The target is an immunity protein of the YezG family from Xanthomonas, and the sequence used here may cover just one domain of it.

Target sequence: MKSDNEIYNEIASILVDAAPADAEKLKINAEMKHGDDHCKSVYYYENKDGHEDWFIPNGKDINEKIMDLLIDLRRYFRLNNLFKDGSPWVAISMVIDINKSKVYSDFFYE

The binder is a nanobody of 125 residues, which starts as: QVQLQESGGGLVQAGGSLRLSCAASGGSIRFYNVGWFRQAPGKEREFVAASSKSGGSTYYADSVRGRFTISRDNAKNTVYLEMNSLKPEDTAVYYCAATLLSPSNVRSPSEYAFWGQGTQVTVSS

Here is the predicted structure of the unmutated complex.
Amino acid sequence: MKSDNEIYNEIASILVDAAPADAEKLKINAEMKHGDDHCKSVYYYENKDGHEDWFIPNGKDINEKIMDLLIDLRRYFRLNNLFKDGSPWVAISMVIDINKSKVYSDFFYE
Amino acid sequence: QVQLQESGGGLVQAGGSLRLSCAASGGSIRFYNVGWFRQAPGKEREFVAASSKSGGSTYYADSVRGRFTISRDNAKNTVYLEMNSLKPEDTAVYYCAATLLSPSNVRSPSEYAFWGQGTQVTVSS
């Protein structure tokens, strides 16, 4: 099973290739339900001048690839007993700081 | 996402030199911190060298410092390991590995998310 670090790296790898070339930060807001069959993702970038805008990822099946990785991340949380109150999170906000090579995640529960 | 393939291994006499290449595809190597690791039969995978994505920081195992040099050529999407003054104890399968997110311990294999298949280096006396 993939570690959380491996999953974050794979998400970041996909998004840096799919984002505008001048992006310095990337954000994904992903809304999931309790099942493994729904994921609504919105993607944002920020350039060096602080300009922030949404974008449509450039590439084939990006939403599907991201959904699969987020399902893997929820499984990682489940197997490691990381859920708040034992119930899975239903949304995630993730920021990828390309320059600092860091990821920051917030998880949202019902 | 990035895929890595090592090349340049082979049989060399002690005191000789080899240059290993780690060619990236499916992504741009410029975004990645890259490390070289090696594994001899019956031993754990051990750290050899690493380069930060900017190239401003390089790290070496004590056993290879002064003999090995890591470098990168982002235009060729490739990272290199120049190995000089080779010794029989350098005999191993050499792996390149990459991570986009900064490793907290650059020397630990668990910090790297993407791995090549390896290339054999054999140093004879």
């Amino acid at each position: 099973m993939k570690s959380d670090n491996e999953i974050y790296n794979e998400i970041a790898s996909i998004l840096v290739d799919a984002a505008p070339a001048d992006a310095e930060k990337l954000k994904i807001n992903a809304e999931m339900k309790h099942g493994d069959d729904h994921c609504k993702s919105v993607y944002y970038y920020e350039n060096k001048d602080g300009h922030e805008d949404w974008f449509i990822p450039n590439g084939k099946d990006i939403n599907e690839k991201i959904m699969d990785l987020l399902i893997d991340l929820r499984r990682y949380f489940r197997l490691n007993n990381l859920f708040k109150d034992g119930s899975p999170w239903v949304a995630i906000s993730m920021v990828i700081d390309i320059n600092k090579s860091k990821v920051y995640s917030d998880f949202f529960y019902e | 996402q990035v895929q890595l393939q090592e090349s340049g291994g082979g049989l060399v006499q002690a005191g000789g030199s080899l240059r290993l290449s780690c060619a990236a595809s499916g992504g741009s190597i410029r975004f990645y911190n890259v490390g070289w690791f090696r594994q001899a039969p019956g031993k754990e995978r051990e750290f050899v060298a690493a380069s930060s994505k900017s190239g401003g920081s390089t790290y070496y195992a004590d056993s290879v410092r002064g003999r090995f040099t890591i470098s990168r050529d982002n235009a060729k999407n490739t990272v290199y390991l120049e190995m000089n003054s080779l010794k029989p104890e350098d005999t191993a399968v050499y792996y390149c590995a990459a991570t986009l997110l900064s490793p907290s311990n650059v020397r630990s294999p668990s910090e790297y998310a993407f791995w090549g298949q390896g290339t054999q280096v054999t140093v004879s006396s």

The site has two neighbouring parts. One is a target helix presenting Y8, N9, A12, S13, V16 and D17. The other runs from target I96 to V103, where a short helical turn joins two strands. Residues are numbered sequentially along each chain, without an antibody numbering scheme. Every structure and outcome here is a prediction, with no affinity measurement behind it.

Each step alters the running best, which at first is the starting design.

## Step 1: S28→A/L101→Y

Quick check on S28→A/L101→Y: gain, loss, or wash?

Prediction: A large loss. In the starting design, CDR1 residue S28 only grazes target D17, while CDR3 residue L101 rests against target Y8, N9, K102 and V103 and hydrogen-bonds to N9 through its backbone. The variant cannot be placed reliably on the target. Tyrosine may be too bulky for the leucine's space, but the effects of the two changes cannot be separated. Both are dropped.

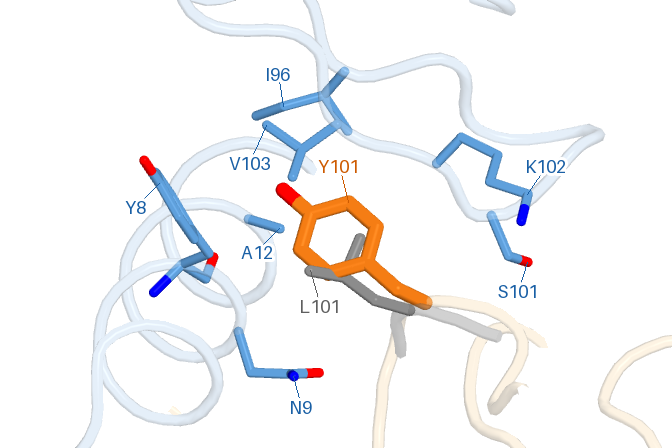
L101→Y laid onto the earlier pose near target Y8, N9 and V103, with the old side chain gray, the new one orange and target residues blue. Only one of the repeated predictions is pictured each time, with dashes for its possible hydrogen bonds; the text goes by what most predictions agree on, which may be fewer bonds.

## Step 2: G27→A

If the G27→A variant were made, would it lose grip on the target?

Prediction: Yes, its grip would loosen sharply. Binder G27, in CDR1, makes only glancing contact with target D17, yet adding a methyl group leaves no convincing binding pose. Glycine allows backbone shapes that other residues resist, and the loop may depend on one. Glycine stays.

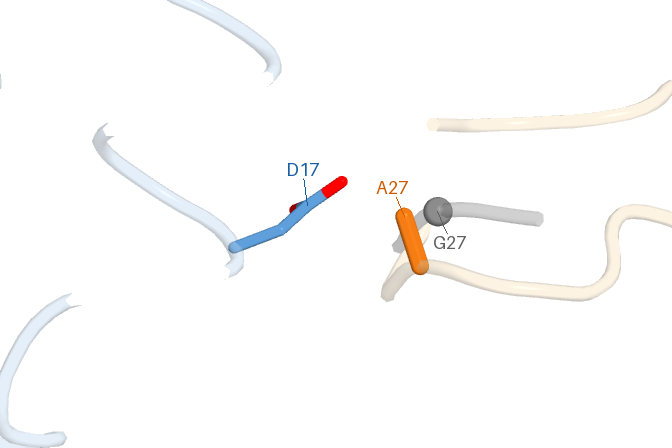
G27→A beside target D17.

## Step 3: G27→R

How does G27→R stack up against the running best on binding?

Prediction: Far behind it. Arginine could in principle turn the glycine's light touch on target D17 into a salt bridge, but no dependable complex emerges, and the change is discarded. With small and large replacements both failing, losing glycine itself looks like the problem.

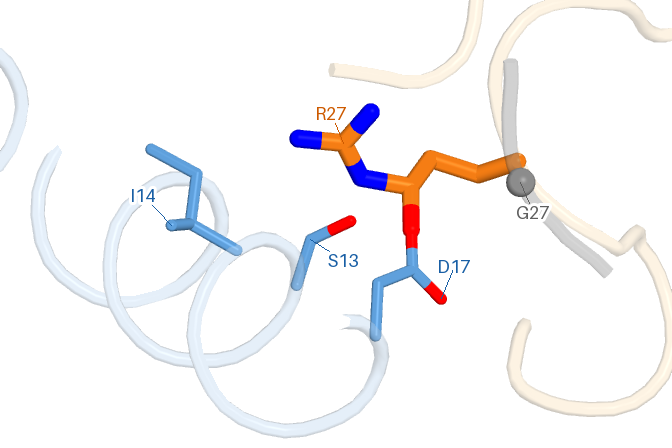
G27→R with target S13, I14 and D17.

## Step 4: L101→S

Is L101→S a gain, a loss, or a wash?

Prediction: A large loss. Serine is short and polar, so it probably cannot cover the surface that leucine meets on target Y8, N9, K102 and V103. The binder's placement becomes uncertain, and the starting design remains the running best.

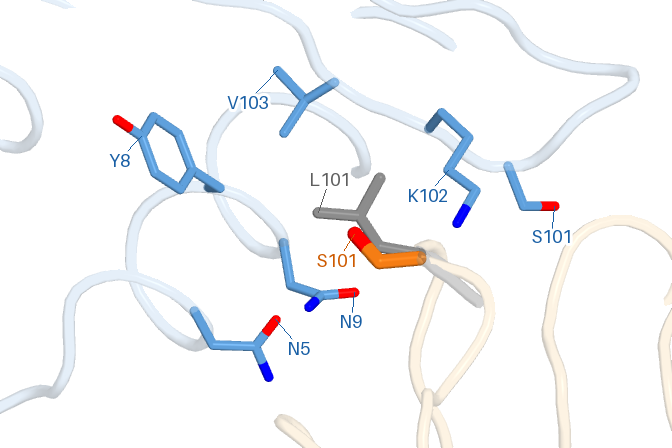
L101→S laid onto the earlier pose among target Y8, N9, K102 and V103.

## Step 5: F31→Y

Would the binder lose grip with F31→Y?

Prediction: No, its grip would tighten. Either ring at this CDR1 position lies against target V16 and I98. Tyrosine keeps that hydrophobic contact and adds a hydroxyl, which may suit a partly exposed spot, though no new contact accounts for the gain. F31→Y joins the running best.

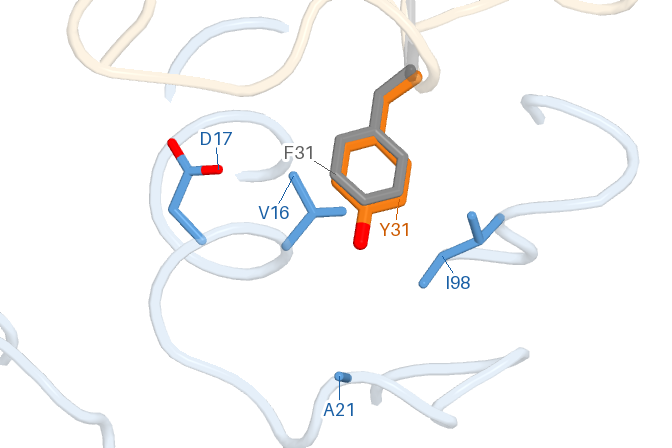
F31→Y with target V16, D17, A21 and I98.

## Step 6: L100→R

Where does L100→R stand against the running best?

Prediction: Far behind it. Binder L100, in CDR3, presses on target A12 and V16, while its backbone hydrogen-bonds to target N9 and S101. With arginine, no trustworthy pose is found. Burying a charge against those nonpolar side chains is probably too costly, and leucine is retained.

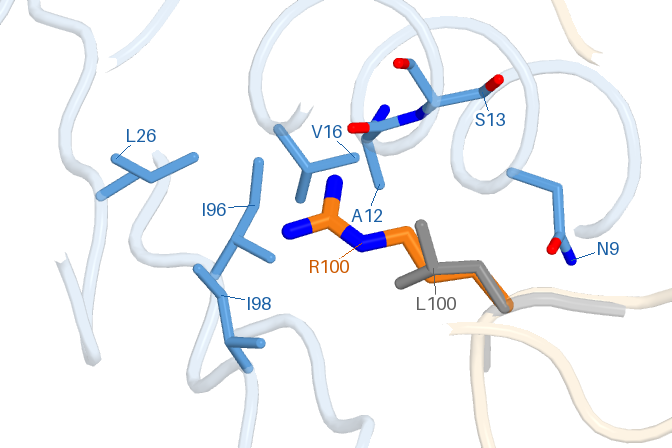
L100→R laid onto the earlier pose near target A12, V16, I96 and I98.

## Step 7: L101→I

Quick check on L101→I: gain, loss, or wash?

Prediction: A wash. Isoleucine keeps the contacts with target Y8, N9 and V103 and the backbone hydrogen bond to N9, giving up only target K102. A hydrophobic side chain of the same size seems to serve about as well here. The running best keeps L101.

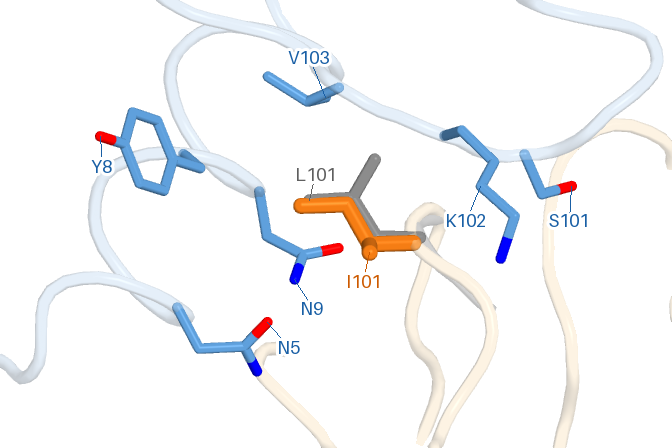
L101→I among target Y8, N9, K102 and V103.

## Step 8: T99→A/L101→I

If T99→A/L101→I were made, would its hold on the target weaken?

Prediction: No, it would hold more firmly. In CDR3, T99 hydrogen-bonds to target N9, whereas alanine merely brushes it. Binder I101 makes the same contacts as in step 7. Since isoleucine alone makes little difference, alanine appears to help in its company, despite the lost hydrogen bond. Perhaps the smaller residue lets the loop settle better. Both changes are carried forward.

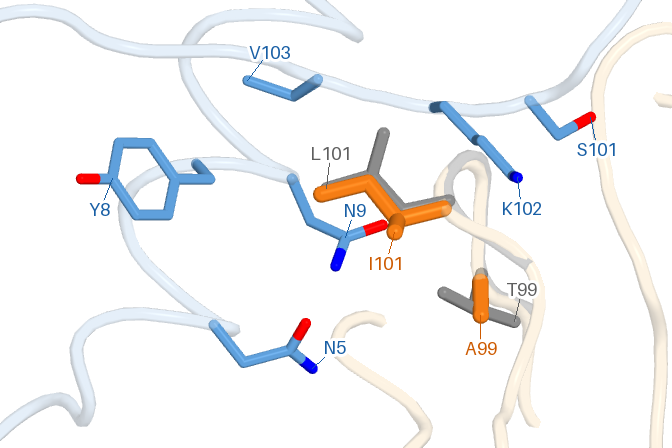
T99→A/L101→I with target Y8, N9, K102 and V103.

## Step 9: I101→L

How does the reversal I101→L compare with the running best?

Prediction: Behind it. Leucine regains target K102 and keeps the other contacts, so the contacts alone do not explain the drop. Read alongside steps 7 and 8, this suggests that the binder positions are coupled: the two isomers are about equal with T99, but isoleucine is preferred with A99. I101 stays.

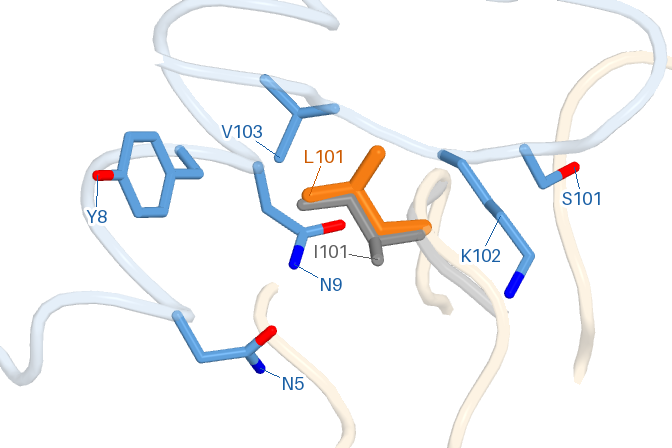
I101→L among target Y8, N9, K102 and V103.

## Step 10: K53→L

Gain, loss, or wash for K53→L?

Prediction: A wash. Binder K53, in CDR2, hydrogen-bonds to target S101 and to the backbone of target I98 and N99. Leucine only skims S101, and the backbone bond from binder L100 to that residue disappears too. These bonds may be worth little on balance, since water can satisfy exposed polar groups. The change is not adopted.

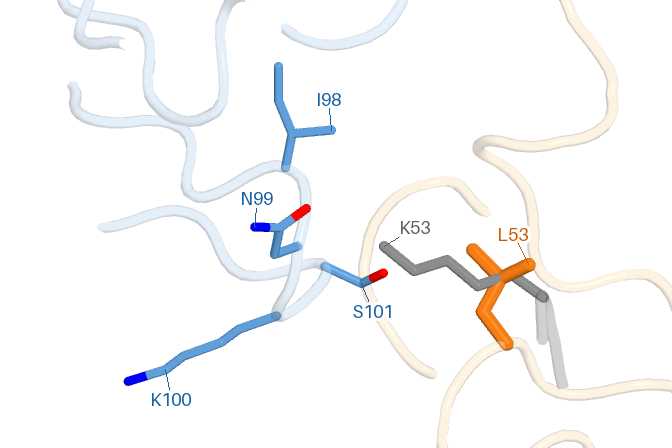
K53→L beside target I98, N99, K100 and S101.

## Step 11: I101→A

Would I101→A loosen the binder's grip?

Prediction: Yes, severely. Isoleucine reaches target Y8, N9 and V103, and trimming it to a methyl group leaves no reliable pose. Alanine is nonpolar, so its failure suggests that this position needs bulk as well as hydrophobic character. The running best is unchanged.

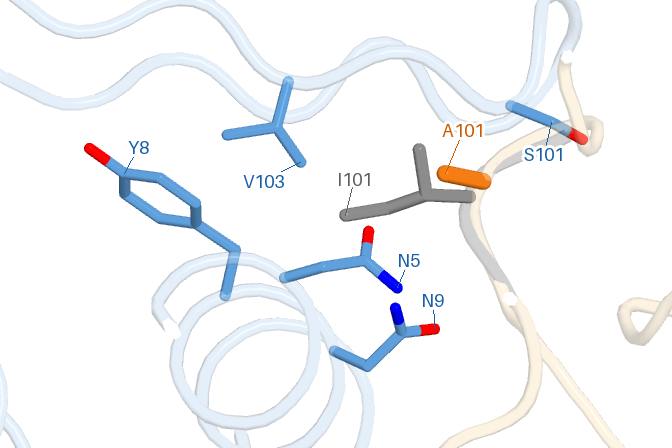
I101→A laid onto the earlier pose near target Y8, N9 and V103.

## Step 12: Y31→R/K53→Q

How does Y31→R/K53→Q stack up against the running best?

Prediction: Far behind it. Binder R31 still lies against target V16 and I98. Binder Q53 keeps the hydrogen bonds to target S101 and the I98 backbone, but loses the one to the N99 backbone. Given the tolerance for leucine at position 53, suspicion falls on replacing an aromatic ring with a charge on a hydrophobic patch, though neither change is tested alone. Both are dropped.

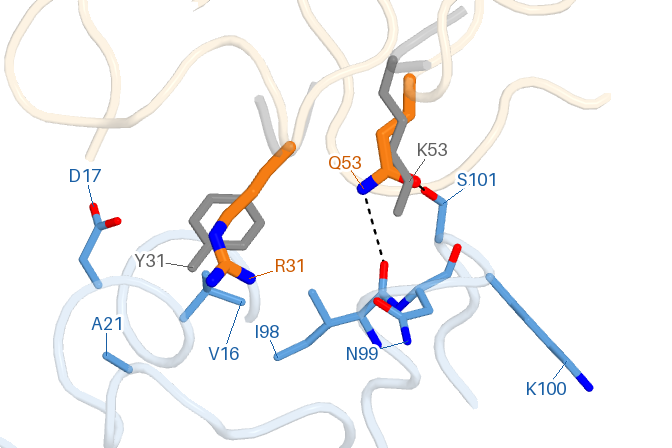
Y31→R/K53→Q with target V16, I98, N99 and S101.

## Step 13: G27→P

Quick check on G27→P: gain, loss, or wash?

Prediction: A large loss. Proline makes fuller contact with target D17 than glycine does, but it also restricts the backbone. As with alanine and arginine, the likely cost is a CDR1 shape that glycine adopts more easily. G27 is kept.

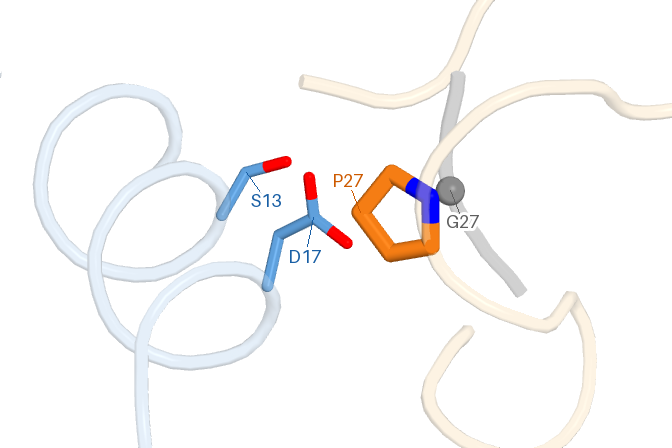
G27→P beside target S13 and D17.

## Step 14: A99→V

If the A99→V variant were made, would it lose grip?

Prediction: Yes, by a wide margin. Both residues scarcely reach target N9, so the contacts offer no explanation. Valine branches close to the backbone, as the original threonine does, and may crowd the base of CDR3 without offering threonine's hydrogen bond. Alanine stays.

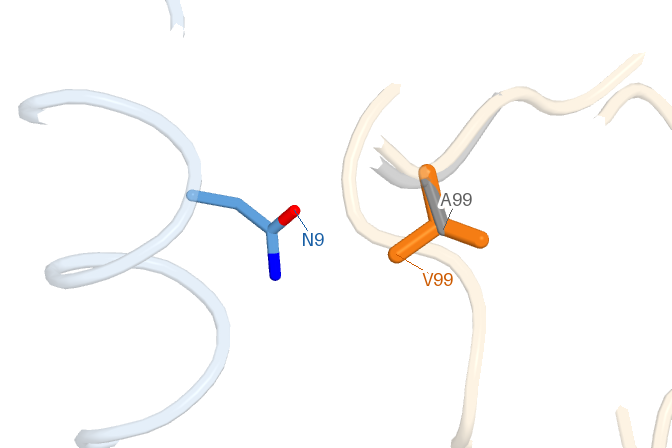
A99→V beside target N9.

## Step 15: L100→F

Where does L100→F land relative to the running best?

Prediction: Ahead of it. Phenylalanine keeps leucine's contacts with target A12 and V16 and extends to target I96, I98 and S101. Its backbone still hydrogen-bonds to target N9, though no longer to S101. The larger ring spans both parts of the site, and the extra buried nonpolar surface plausibly outweighs the lost bond. L100→F is carried forward.

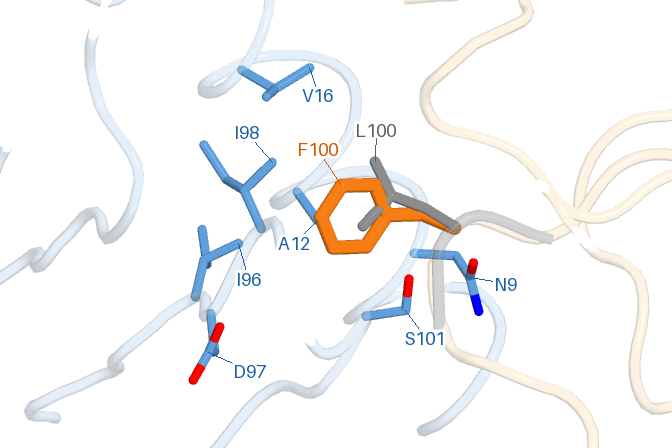
L100→F among target A12, V16, I96, I98 and S101.

## Step 16: G26→R

Is G26→R a gain, a loss, or a wash?

Prediction: A gain. Binder G26, in CDR1, grazes target D17, while arginine has no persistent contact with the target, so a salt bridge cannot be credited. Elsewhere, binder framework residue Q1 comes to rest on target S13. The benefit may be indirect, through a shift near the binder's N terminus or a general attraction to this acidic target. G26→R joins the running best.

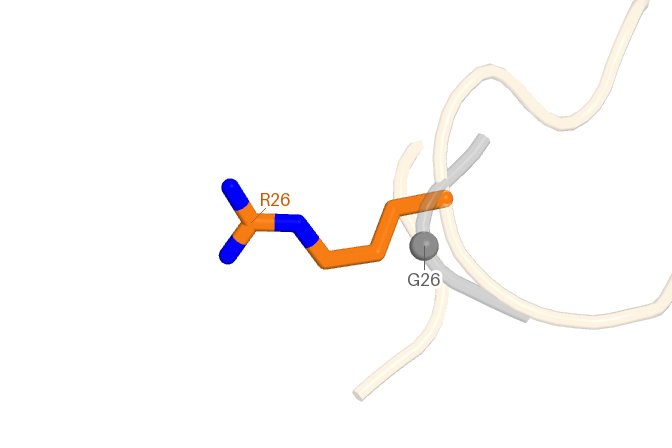
G26→R, with no target residue close enough to be drawn.

## Step 17: I101→N

Would I101→N weaken the binder's hold?

Prediction: Yes, greatly. Asparagine touches target V103 and hydrogen-bonds to its backbone, but gives up isoleucine's contacts with target Y8 and N9. Binder Q1 and Y32 also lose their packing against target S13, as does binder F100 against target V16. The polar side chain seems to unsettle the fit along the helix, and the change is discarded.

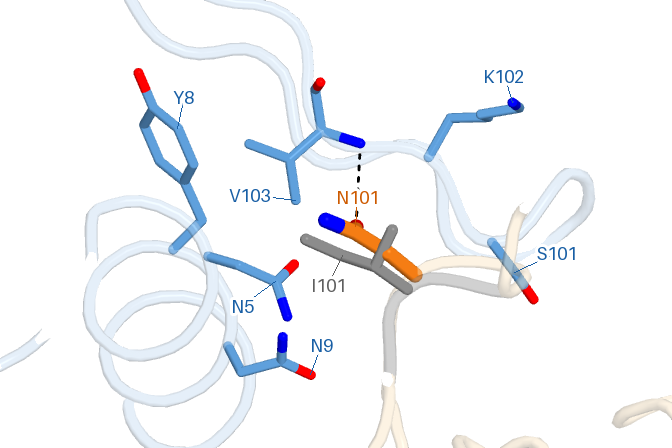
I101→N among target Y8, N9, K102 and V103.

## The resulting design

The best design overall is the one from step 16. It carries G26→R/F31→Y/T99→A/L100→F/L101→I, has a confidently modelled interface, and is predicted to bind far better than the start.

Final sequence: QVQLQESGGGLVQAGGSLRLSCAASRGSIRYYNVGWFRQAPGKEREFVAASSKSGGSTYYADSVRGRFTISRDNAKNTVYLEMNSLKPEDTAVYYCAAAFISPSNVRSPSEYAFWGQGTQVTVSS

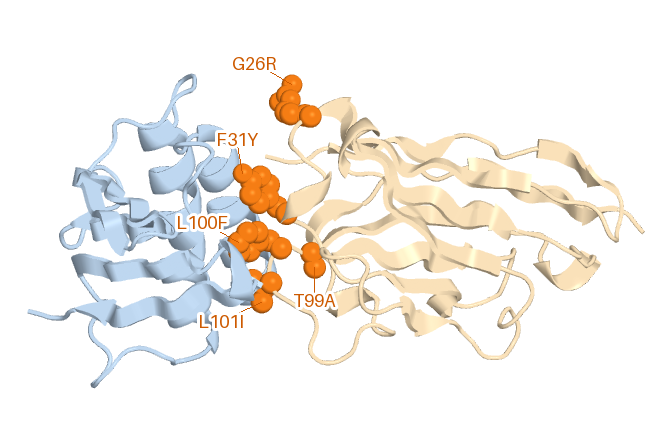
The whole final complex, with the target pale blue, the binder pale orange and side chains that differ from the start as orange spheres.

## What this target wants

The predictions favor a hydrophobic pair in the binder's CDR3. Position 100 does best with phenylalanine, which reaches from target A12 and V16 across to I96 and I98. Position 101 suits a bulky aliphatic residue against target Y8, N9 and V103, preferably isoleucine paired with a small alanine at binder position 99. Both F100 and I101 hydrogen-bond to target N9 through their backbones.

In CDR1, the predictions favor glycine at 27 and an aromatic ring at 31, with tyrosine preferred for covering target V16 and I98. Arginine at binder position 26 helps without a lasting contact of its own, and position 53 in CDR2 can give up its hydrogen bonds at little predicted cost. Binder Y32, S102, A113 and F114 also line the modelled interface, but their preferences are untested.

The predictions argue against replacing binder G27, putting valine at 99 or arginine at 100, and making 101 small or polar. Tyrosine at 101 and arginine at 31 are also suspect, though each appears only alongside another change. Overall, they favor covering this target's nonpolar surface closely over adding hydrogen bonds.